The starting design is an antibody Fv modelled against a YozE SAM-like domain-containing protein from Bacillaceae.

Target sequence: MKLNRSGKTSKEFFVSYLKLVMNTQKCSLEVAKEITFDRIFEGQPHCFGKEVYDNFLSAYEEMKESD

Starting design: VH: QVQLVQSGAEVKKPGSSVKVSCKASGGSFTYDVISWVRQAPGQGLEWMGWIIPGDGLANYAQKFQGRVIITADESSNTAYMELNSLKSEDTAVYYCAKYELRPSSGRGRSLTIISDIWGQGTMVTVSS VL: DIVLTQTPLSLPVSLGDQASISCRSSQSLLSSYGSTYLHWYLQKPGQSPKLLIYKVSNRASGVPDRFSGSGSGTDFTLKISRVEAEDLGVYFCSQETGAFTETFGAGTKLELK

Predicted complex (target, then binder):
Amino acid sequence: MKLNRSGKTSKEFFVSYLKLVMNTQKCSLEVAKEITFDRIFEGQPHCFGKEVYDNFLSAYEEMKESD
Amino acid sequence: QVQLVQSGAEVKKPGSSVKVSCKASGGSFTYDVISWVRQAPGQGLEWMGWIIPGDGLANYAQKFQGRVIITADESSNTAYMELNSLKSEDTAVYYCAKYELRPSSGRGRSLTIISDIWGQGTMVTVSS
Amino acid sequence: DIVLTQTPLSLPVSLGDQASISCRSSQSLLSSYGSTYLHWYLQKPGQSPKLLIYKVSNRASGVPDRFSGSGSGTDFTLKISRVEAEDLGVYFCSQETGAFTETFGAGTKLELK
């Protein structure tokens, strides 16, 4: 699997993607996090490097705090 | 049913810019994904990028990074694709499409992203 | 980059024939969870593309059962059991394995002999 990591998988991107998943799938943030992790990372947190995964976790934490 | 209606054909000179619009009707597209794909005459399809209109965040194909700007206006349900520094090889039909996210079964939970609804296309001709 | 290679590029048929179109990926599209994000589109003359098959073998809404998709890993096939006039056009395979980018095959033109 190939993924363009340069600047395109920002924290802001993951915030938007998590919202998209929650709204289209009518699910909680926790379920959206699981769906996103499964789809993008497929159980391998660092498959696109640590920075991309850290951006994903930061997006989740930002949305969790906004609850 | 949601429909995507694009702006009309354009004739441009090399070095100029073009901005194609894509208006959604029959519902809000705030939490949709709008992609842009082009097709040069007699050629295959080429993905350019996508946007999630509600947050205004776009993703671009590497080939177009720095030349393409994809934006959206929620108040008018319209997405835009602007391509700068036009060259003759940019002559193509430009399509917008709305992604549909479908859940899939199996190990783990995942989503399939498909281009379900397409605009009618906008011909952009770049000639001197 | 994942490259999709379609064969043949042109497929002349008679109405009623069975047709078979191949799509080969430069790398495996099998995910660790077993999903394969390989899709098929039909573009009829003068029209925008229309989804036919998603995730290898799932027919889109309104697509007749004479269309079937199969394959795994790097090799995928679209079959039409009995070609009808409305099936003529260009068929594209596509993949969105990374979820951030999409690539397309060059297309296969299904046309009358």
């Amino acid at each position: 699997m190939k993924l363009n990591r340069s600047g395109k998988t920002s924290k802001e991107f993951f915030v938007s993607y998590l919202k998209l998943v929650m709204n289209t799938q009518k699910c909680s943030l926790e379920v959206a996090k699981e769906i996103t992790f499964d789809r993008i990372f497929e159980g391998q947190p660092h498959c696109f490097g640590k920075e991309v995964y850290d951006n994903f976790l930061s997006a989740y934490e930002e949305m969790k705090e906004s609850d | 049913q949601v429909q995507l209606v694009q702006s009309g054909a354009e004739v441009k000179k090399p070095g100029s810019s073009v901005k194609v619009s894509c208006k959604a009707s029959g519902g809000s597209f705030t939490y949709d994904v709008i992609s842009w794909v082009r097709q040069a005459p007699g050629q295959g399809l080429e993905w350019m990028g996508w946007i999630i209109p509600g947050d205004g965040l776009a993703n671009y194909a590497q080939k177009f990074q720095g030349r393409v700007i994809i934006t959206a206006d929620e108040s008018s349900n319209t997405a835009y694709m602007e391509l700068n520094s036009l060259k003759s090889e940019d002559t193509a039909v430009y399509y917008c499409a709305k992604y549909e996210l479908r859940p899939s079964s199996g190990r783990g939970r995942s989503l399939t992203i498909i281009s379900d609804i397409w605009g009618q296309g906008t011909m952009v001709t770049v000639s001197s | 980059d994942i490259v999709l290679t379609q064969t043949p590029l042109s497929l002349p048929v008679s109405l009623g024939d069975q047709a078979s179109i191949s799509c080969r990926s430069s790398q495996s599209l099998l995910s660790s969870y077993g999903s394969t994000y390989l899709h098929w589109y039909l573009q009829k003359p003068g029209q925008s593309p229309k989804l036919l098959i998603y995730k290898v073998s799932n027919r889109a809404s309104g697509v007749p059962d004479r269309f079937s998709g199969s394959g795994s890993g790097t090799d995928f096939t679209l079959k039409i059991s009995r070609v009808e006039a409305e099936d003529l056009g260009v068929y594209f395979c596509s993949q969105e394995t990374g979820a951030f980018t999409e690539t397309f095959g060059a297309g296969t033109k299904l046309e009358l002999k």

Residues are numbered sequentially along each chain, not by an antibody scheme. The heavy chain lies against the target's helices, with Trp50 on target Phe13, Val33 and Leu101 on Leu20, and Leu111 against Val21, Gln25 and Ile35. The light chain meets the target's Asp38, Arg39 and Glu42, and its Glu96 forms a salt bridge with that arginine. All structures here are computed, as is every judgment of whether binding rises, falls or holds; nothing is measured.

## Variant 1: both chains

Changing heavy-chain proline 103 to leucine and arginine 109 to tyrosine, with light-chain serine 32 to arginine and alanine 99 to leucine, is expected to raise affinity greatly. Heavy-chain Leu103 rests on target Ile35, where proline only grazed Gln25. Tyr109 extends the arginine's contact with Ile35 to Glu34 and Asp38. Light-chain Arg32 stays on target Glu42 and adds a hydrogen bond to Gln44, while Leu99 trades Arg39 for Phe13 and Ile40.

Fuller coverage of hydrophobic surface plausibly helps, but the pose also shifts and no substitution can be credited alone. All four are carried forward.

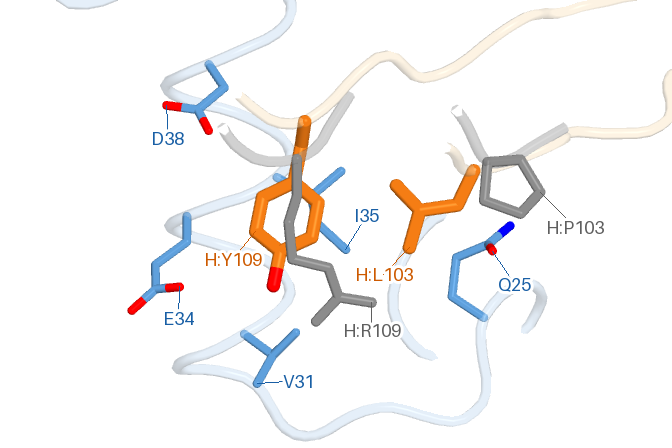
Heavy-chain arginine 109 to tyrosine and proline 103 to leucine near target Glu34, Ile35 and Asp38, with old side chains gray, new ones orange and target residues blue. In every panel, a dashed line is a polar contact in that particular model; some don't hold up in repeat predictions, and the text doesn't count them.

## Variant 2: light-chain 97

Once light-chain threonine 97 to serine is introduced, binding is expected to increase relative to the best design so far. Both residues only brush the target, threonine at Arg39 and serine at Met1 and Arg39. Next door, however, Gly98 gains a backbone hydrogen bond to target Tyr17, so removing a methyl group may let the loop settle differently. Ser97 is kept.

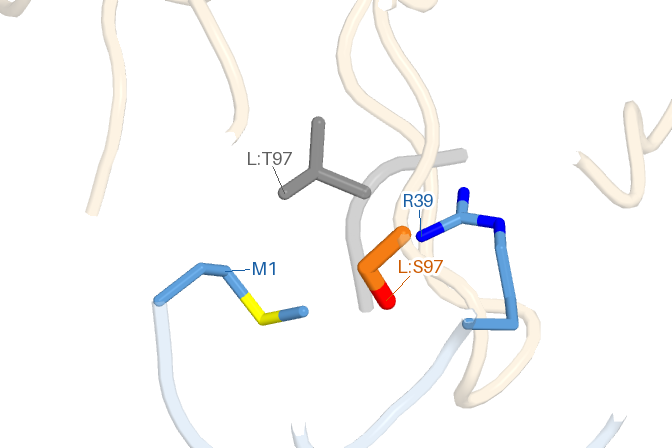
Light-chain threonine 97 to serine, with target Met1 and Arg39.

## Variant 3: heavy-chain 33

Heavy-chain valine 33 to isoleucine is a probable wash. Either branched hydrophobic residue sits against target Leu20, and the extra carbon finds no new partner. Valine stays.

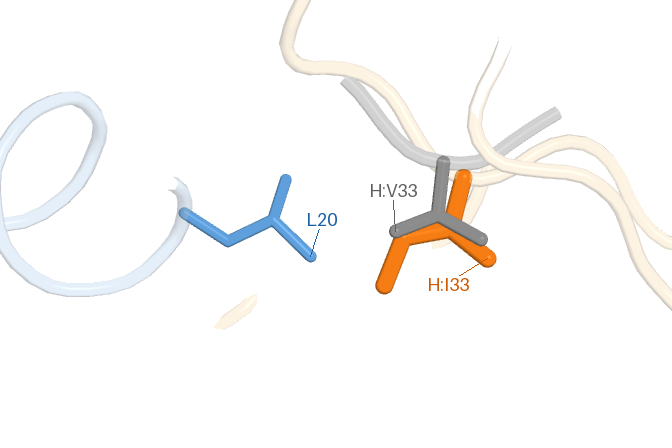
Heavy-chain valine 33 to isoleucine beside target Leu20.

## Variant 4: both chains

For heavy-chain tyrosine 31, tryptophan 50 and leucine 57 each to phenylalanine, with light-chain serine 97 to arginine, computed binding is essentially unaltered. Heavy-chain Phe31 keeps the contact with target Asn23. Phe50 largely withdraws from target Phe13, while Phe57 spreads from that residue to Glu12 and Ser16. Light-chain Arg97 forms a salt bridge with target Glu42, but Gly98 loses its bond to Tyr17 as the pose shifts. Gains and losses may cancel, and none of the four is kept.

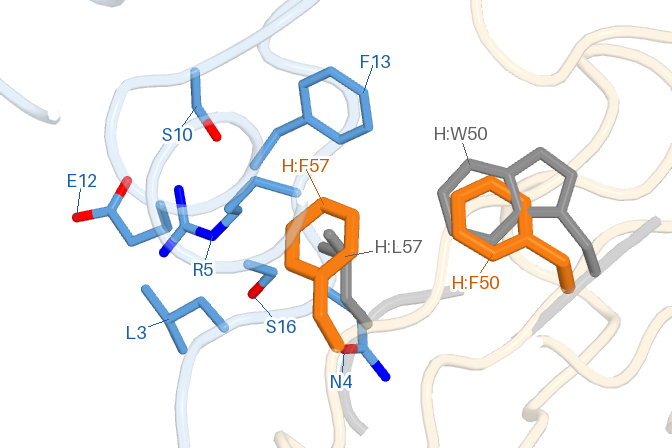
Heavy-chain leucine 57 and tryptophan 50 to phenylalanine, near target Glu12, Phe13 and Ser16.

## Variant 5: light-chain 37

The light-chain tyrosine 37 to histidine mutant has its predicted binding preserved. Histidine lies against target Arg39 as tyrosine does, suggesting that a smaller flat ring can do the same job. Tyrosine remains.

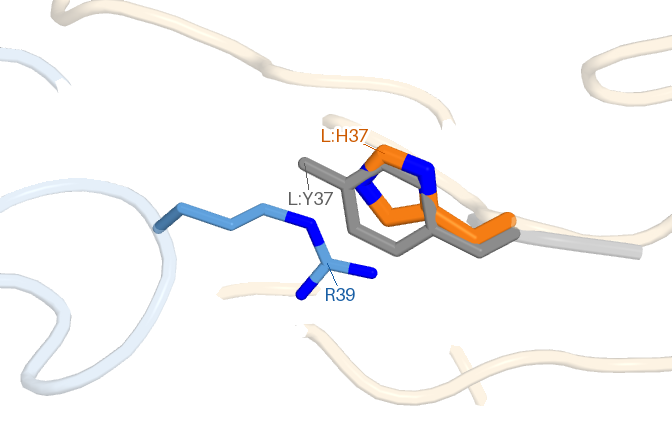
Light-chain tyrosine 37 to histidine beside target Arg39.

## Variant 6: heavy-chain 111

The heavy-chain leucine 111 to tyrosine variant is predicted to perform worse than the best design so far. Leucine nestles among target Tyr17, Gln25, Ile35 and Arg39, with its backbone hydrogen-bonded to Arg39. Tyrosine keeps most of this and adds a hydrogen bond to Tyr17, but loses Gln25. A rigid ring may fit this site less comfortably than a compact aliphatic side chain. Leucine stays.

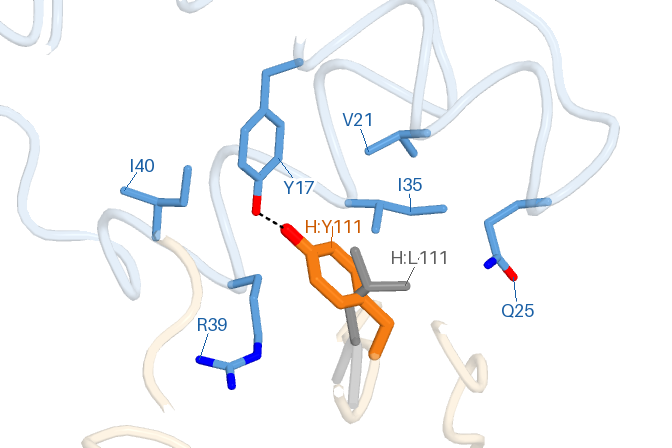
Heavy-chain leucine 111 to tyrosine among target Tyr17, Gln25, Ile35 and Arg39.

## Variant 7: light-chain 98

Light-chain glycine 98 to valine is expected to leave affinity intact. Valine gives up the backbone hydrogen bond to target Tyr17 and leans on Arg39 and Ile40, while neighboring Leu99 loses its own contact with Ile40. This looks like an even exchange, and glycine is retained.

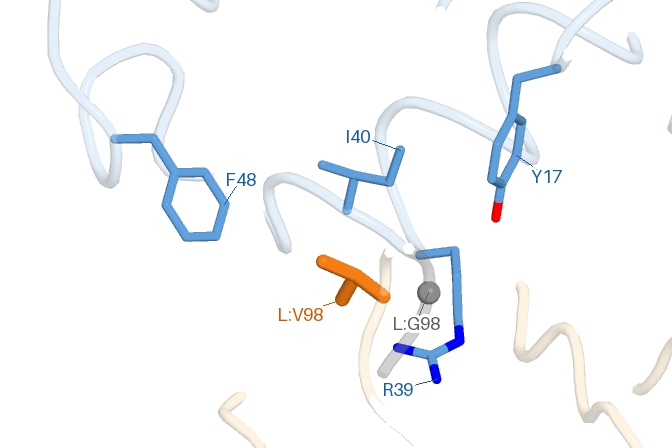
Light-chain glycine 98 to valine near target Tyr17, Arg39 and Ile40.

## Variant 8: both chains

With heavy-chain leucine 103 to glutamine and glycine 108 to serine, plus light-chain tyrosine 33 to tryptophan and tyrosine 37 to serine, binding is expected to decrease sharply. Polar heavy-chain Gln103 leaves target Ile35, and Ser108 loses glycine's faint touch on Asp38. Light-chain Trp33 still covers target Asp38 and Glu42 but lacks the hydrogen bond to the Gly43 backbone, and Ser37 has no lasting contact with Arg39. Uncovering Ile35 and Arg39 is a plausible cost, though the effects cannot be separated. The set is discarded.

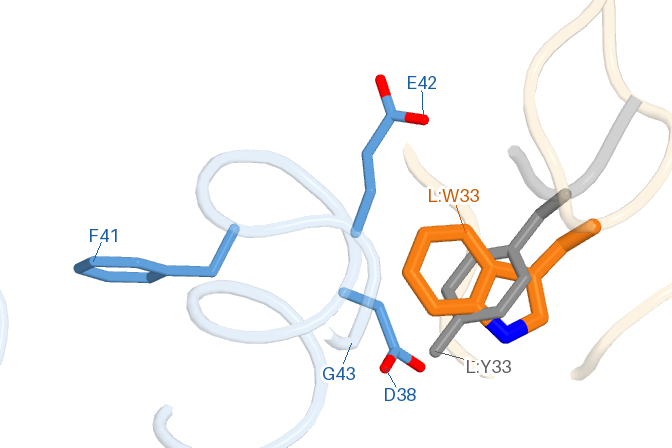
Light-chain tyrosine 33 to tryptophan near target Asp38, Glu42 and Gly43.

## Variant 9: both chains

Heavy-chain asparagine 59 to histidine, leucine 103 to phenylalanine and leucine 111 to tryptophan, with light-chain tyrosine 33 to asparagine, amount to a probable large impairment. Heavy-chain His59 meets target Gly7 instead of grazing Asn4, and Phe103 keeps leucine's partners. Trp111 gains target Val21 but loses Tyr17 and Gln25. Light-chain Asn33 drops the tyrosine's hold on target Asp38, Glu42 and Gly43. The pose shifts too, so crowding at one site and lost contact at another may both contribute. Nothing is carried forward.

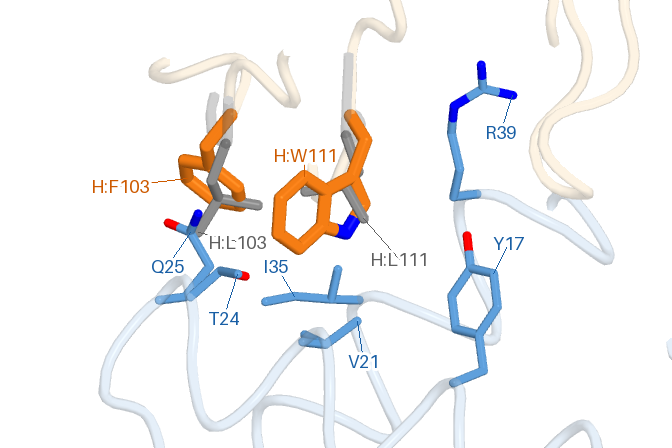
Heavy-chain leucine 111 to tryptophan and leucine 103 to phenylalanine, near target Val21, Gln25 and Ile35.

## Variant 10: light-chain 98

The computation for light-chain glycine 98 to tyrosine gives about the same binding. The backbone hydrogen bond to target Tyr17 disappears, and the ring reaches Phe48. As with valine, new packing appears to offset the lost bond without bettering it. Glycine stays.

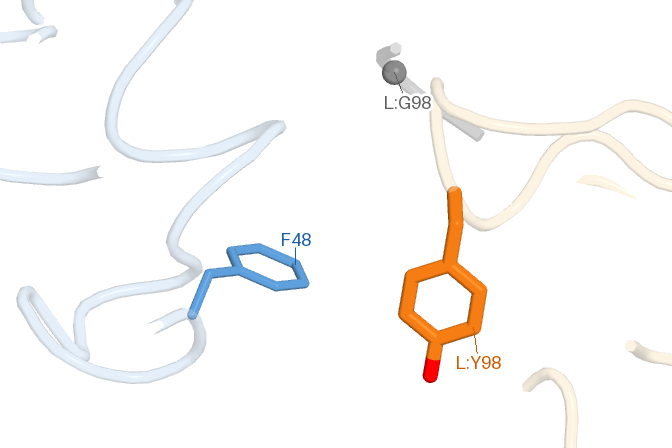
Light-chain glycine 98 to tyrosine beside target Phe48, with the old binder laid onto the new pose.

## Variant 11: light-chain 37

In the light-chain tyrosine 37 to aspartate mutant, predicted binding is greatly diminished. Aspartate replaces ring packing on target Arg39 with a salt bridge, and light-chain Arg32 loses its hydrogen bond to target Gln44. Light-chain Glu96 already pairs with Arg39, so another carboxylate may bring repulsion and a cost of shedding water. Since histidine is tolerated, the ring seems more useful here than a charge. Tyrosine is retained.

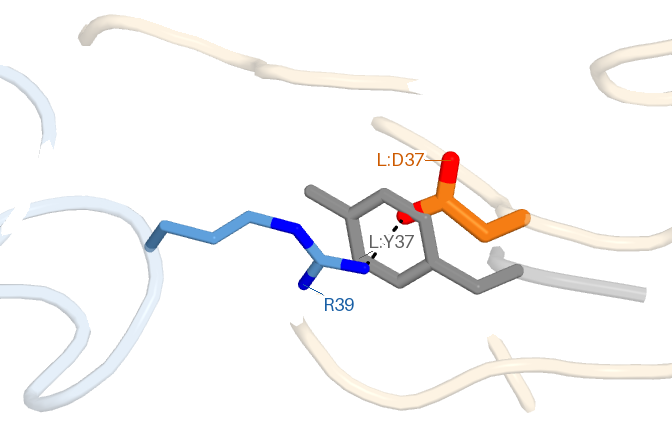
Light-chain tyrosine 37 to aspartate beside target Arg39.

## Variant 12: heavy-chain 52

The heavy-chain isoleucine 52 to serine variant is predicted to perform on par with the best design so far. Isoleucine by now only skims target Ser16, and serine skims Ser16 and Leu20, so the position probably contributes little. Isoleucine remains.

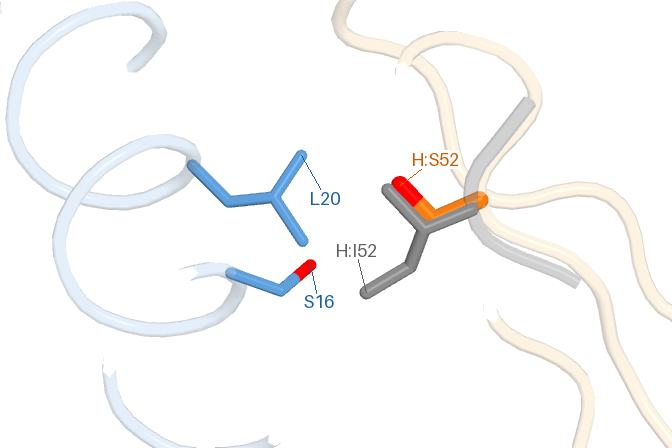
Heavy-chain isoleucine 52 to serine near target Ser16 and Leu20.

## Variant 13: both chains

Changing heavy-chain aspartate 55 to glutamate, tyrosine 109 to threonine and leucine 111 to glycine, with light-chain tyrosine 37 to tryptophan, is expected to lower affinity greatly. Heavy-chain Glu55 trades a hydrogen bond to target Ser16 for packing there and a salt bridge with Lys19. Light-chain Trp37 stays on target Arg39. However, heavy-chain Thr109 loses steady contact altogether, and Gly111 retains only its backbone bond to Arg39. Stripping away these larger side chains likely dominates, although neither change is tested alone. All four are dropped.

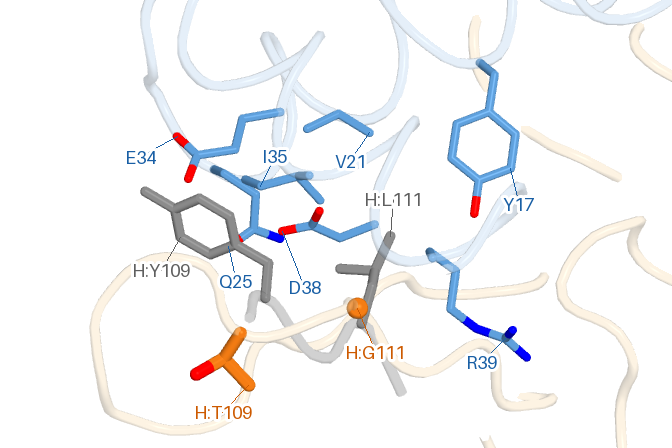
Heavy-chain leucine 111 to glycine and tyrosine 109 to threonine, near target Tyr17, Ile35, Asp38 and Arg39.

## Variant 14: heavy-chain 111

When heavy-chain leucine 111 to tryptophan is made alone, binding is expected to decrease. Tryptophan keeps all of leucine's partners, adds target Val21 and hydrogen-bonds to Tyr17, so its contacts do not explain the loss. Taken with the tyrosine result, this suggests that large rings strain the fit. Leucine stays.

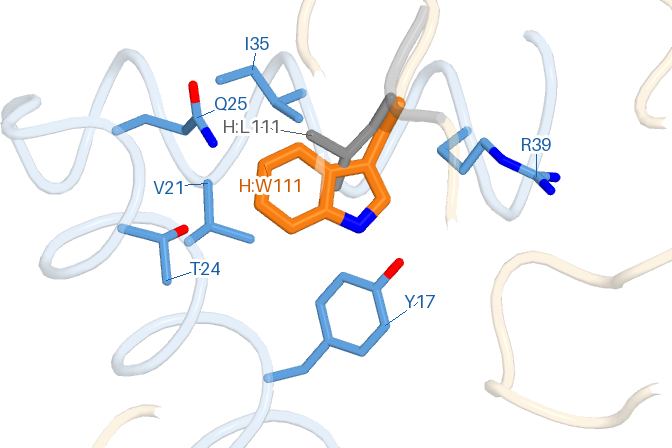
Heavy-chain leucine 111 to tryptophan among target Tyr17, Val21, Gln25, Ile35 and Arg39.

## Variant 15: light-chain 101

Light-chain threonine 101 to glutamate is a probable improvement. Threonine has no lasting contact, and glutamate only grazes target Asn4, but heavy-chain Asn59 gains a hydrogen bond to target Lys8. The benefit may be indirect, or may reflect attraction to the target's lysine-rich N-terminal stretch. Glu101 is kept.

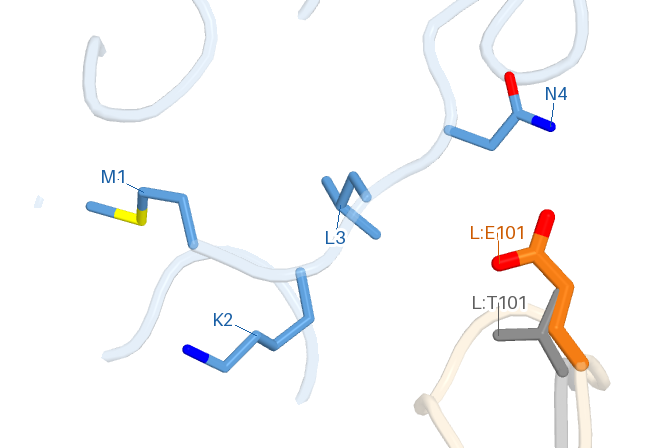
Light-chain threonine 101 to glutamate near target Met1, Lys2, Leu3 and Asn4.

## What the target wants

The best design overall is variant 15, predicted to bind far better than the start, with a confidently modelled interface. It carries heavy-chain Leu103 and Tyr109, and light-chain Arg32, Ser97, Leu99 and Glu101.

Final design: VH: QVQLVQSGAEVKKPGSSVKVSCKASGGSFTYDVISWVRQAPGQGLEWMGWIIPGDGLANYAQKFQGRVIITADESSNTAYMELNSLKSEDTAVYYCAKYELRLSSGRGYSLTIISDIWGQGTMVTVSS VL: DIVLTQTPLSLPVSLGDQASISCRSSQSLLSRYGSTYLHWYLQKPGQSPKLLIYKVSNRASGVPDRFSGSGSGTDFTLKISRVEAEDLGVYFCSQESGLFEETFGAGTKLELK

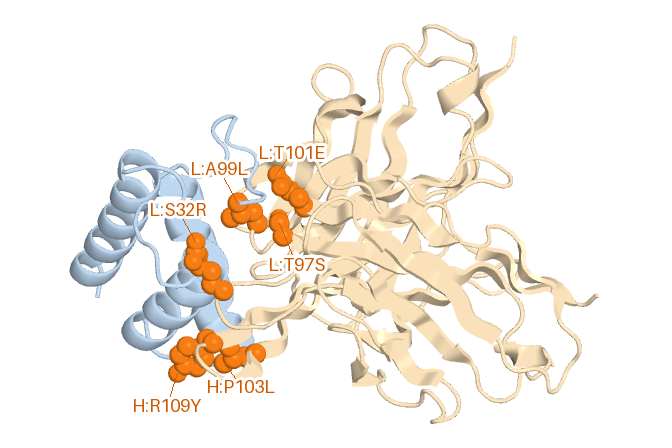
The final complex, with the target pale blue, the binder pale orange and side chains that differ from the start as orange spheres.

The predictions favor hydrophobic cover for the target's helices. Heavy-chain Leu103, Tyr109 and Leu111 surround target Ile35, while light-chain Leu99 and Phe100 meet Phe13. Of these, heavy-chain 111 is the best tested, and it prefers leucine to a large aromatic.

At target Arg39, the predictions favor a ring at light-chain 37 alongside the salt bridge from Glu96. Light-chain Arg32 and Tyr33 supply packing and hydrogen bonds around target Glu42, and serine at light-chain 97 and glutamate at 101 each help despite little direct contact. Heavy-chain 33 and 52 and light-chain 98 tolerate the substitutions tried.

The predictions disfavor aspartate at light-chain 37, tyrosine or tryptophan at heavy-chain 111, and combinations that pull side chains away from target Ile35, Asp38 and Arg39. An added hydrogen bond or salt bridge does not by itself make a better design.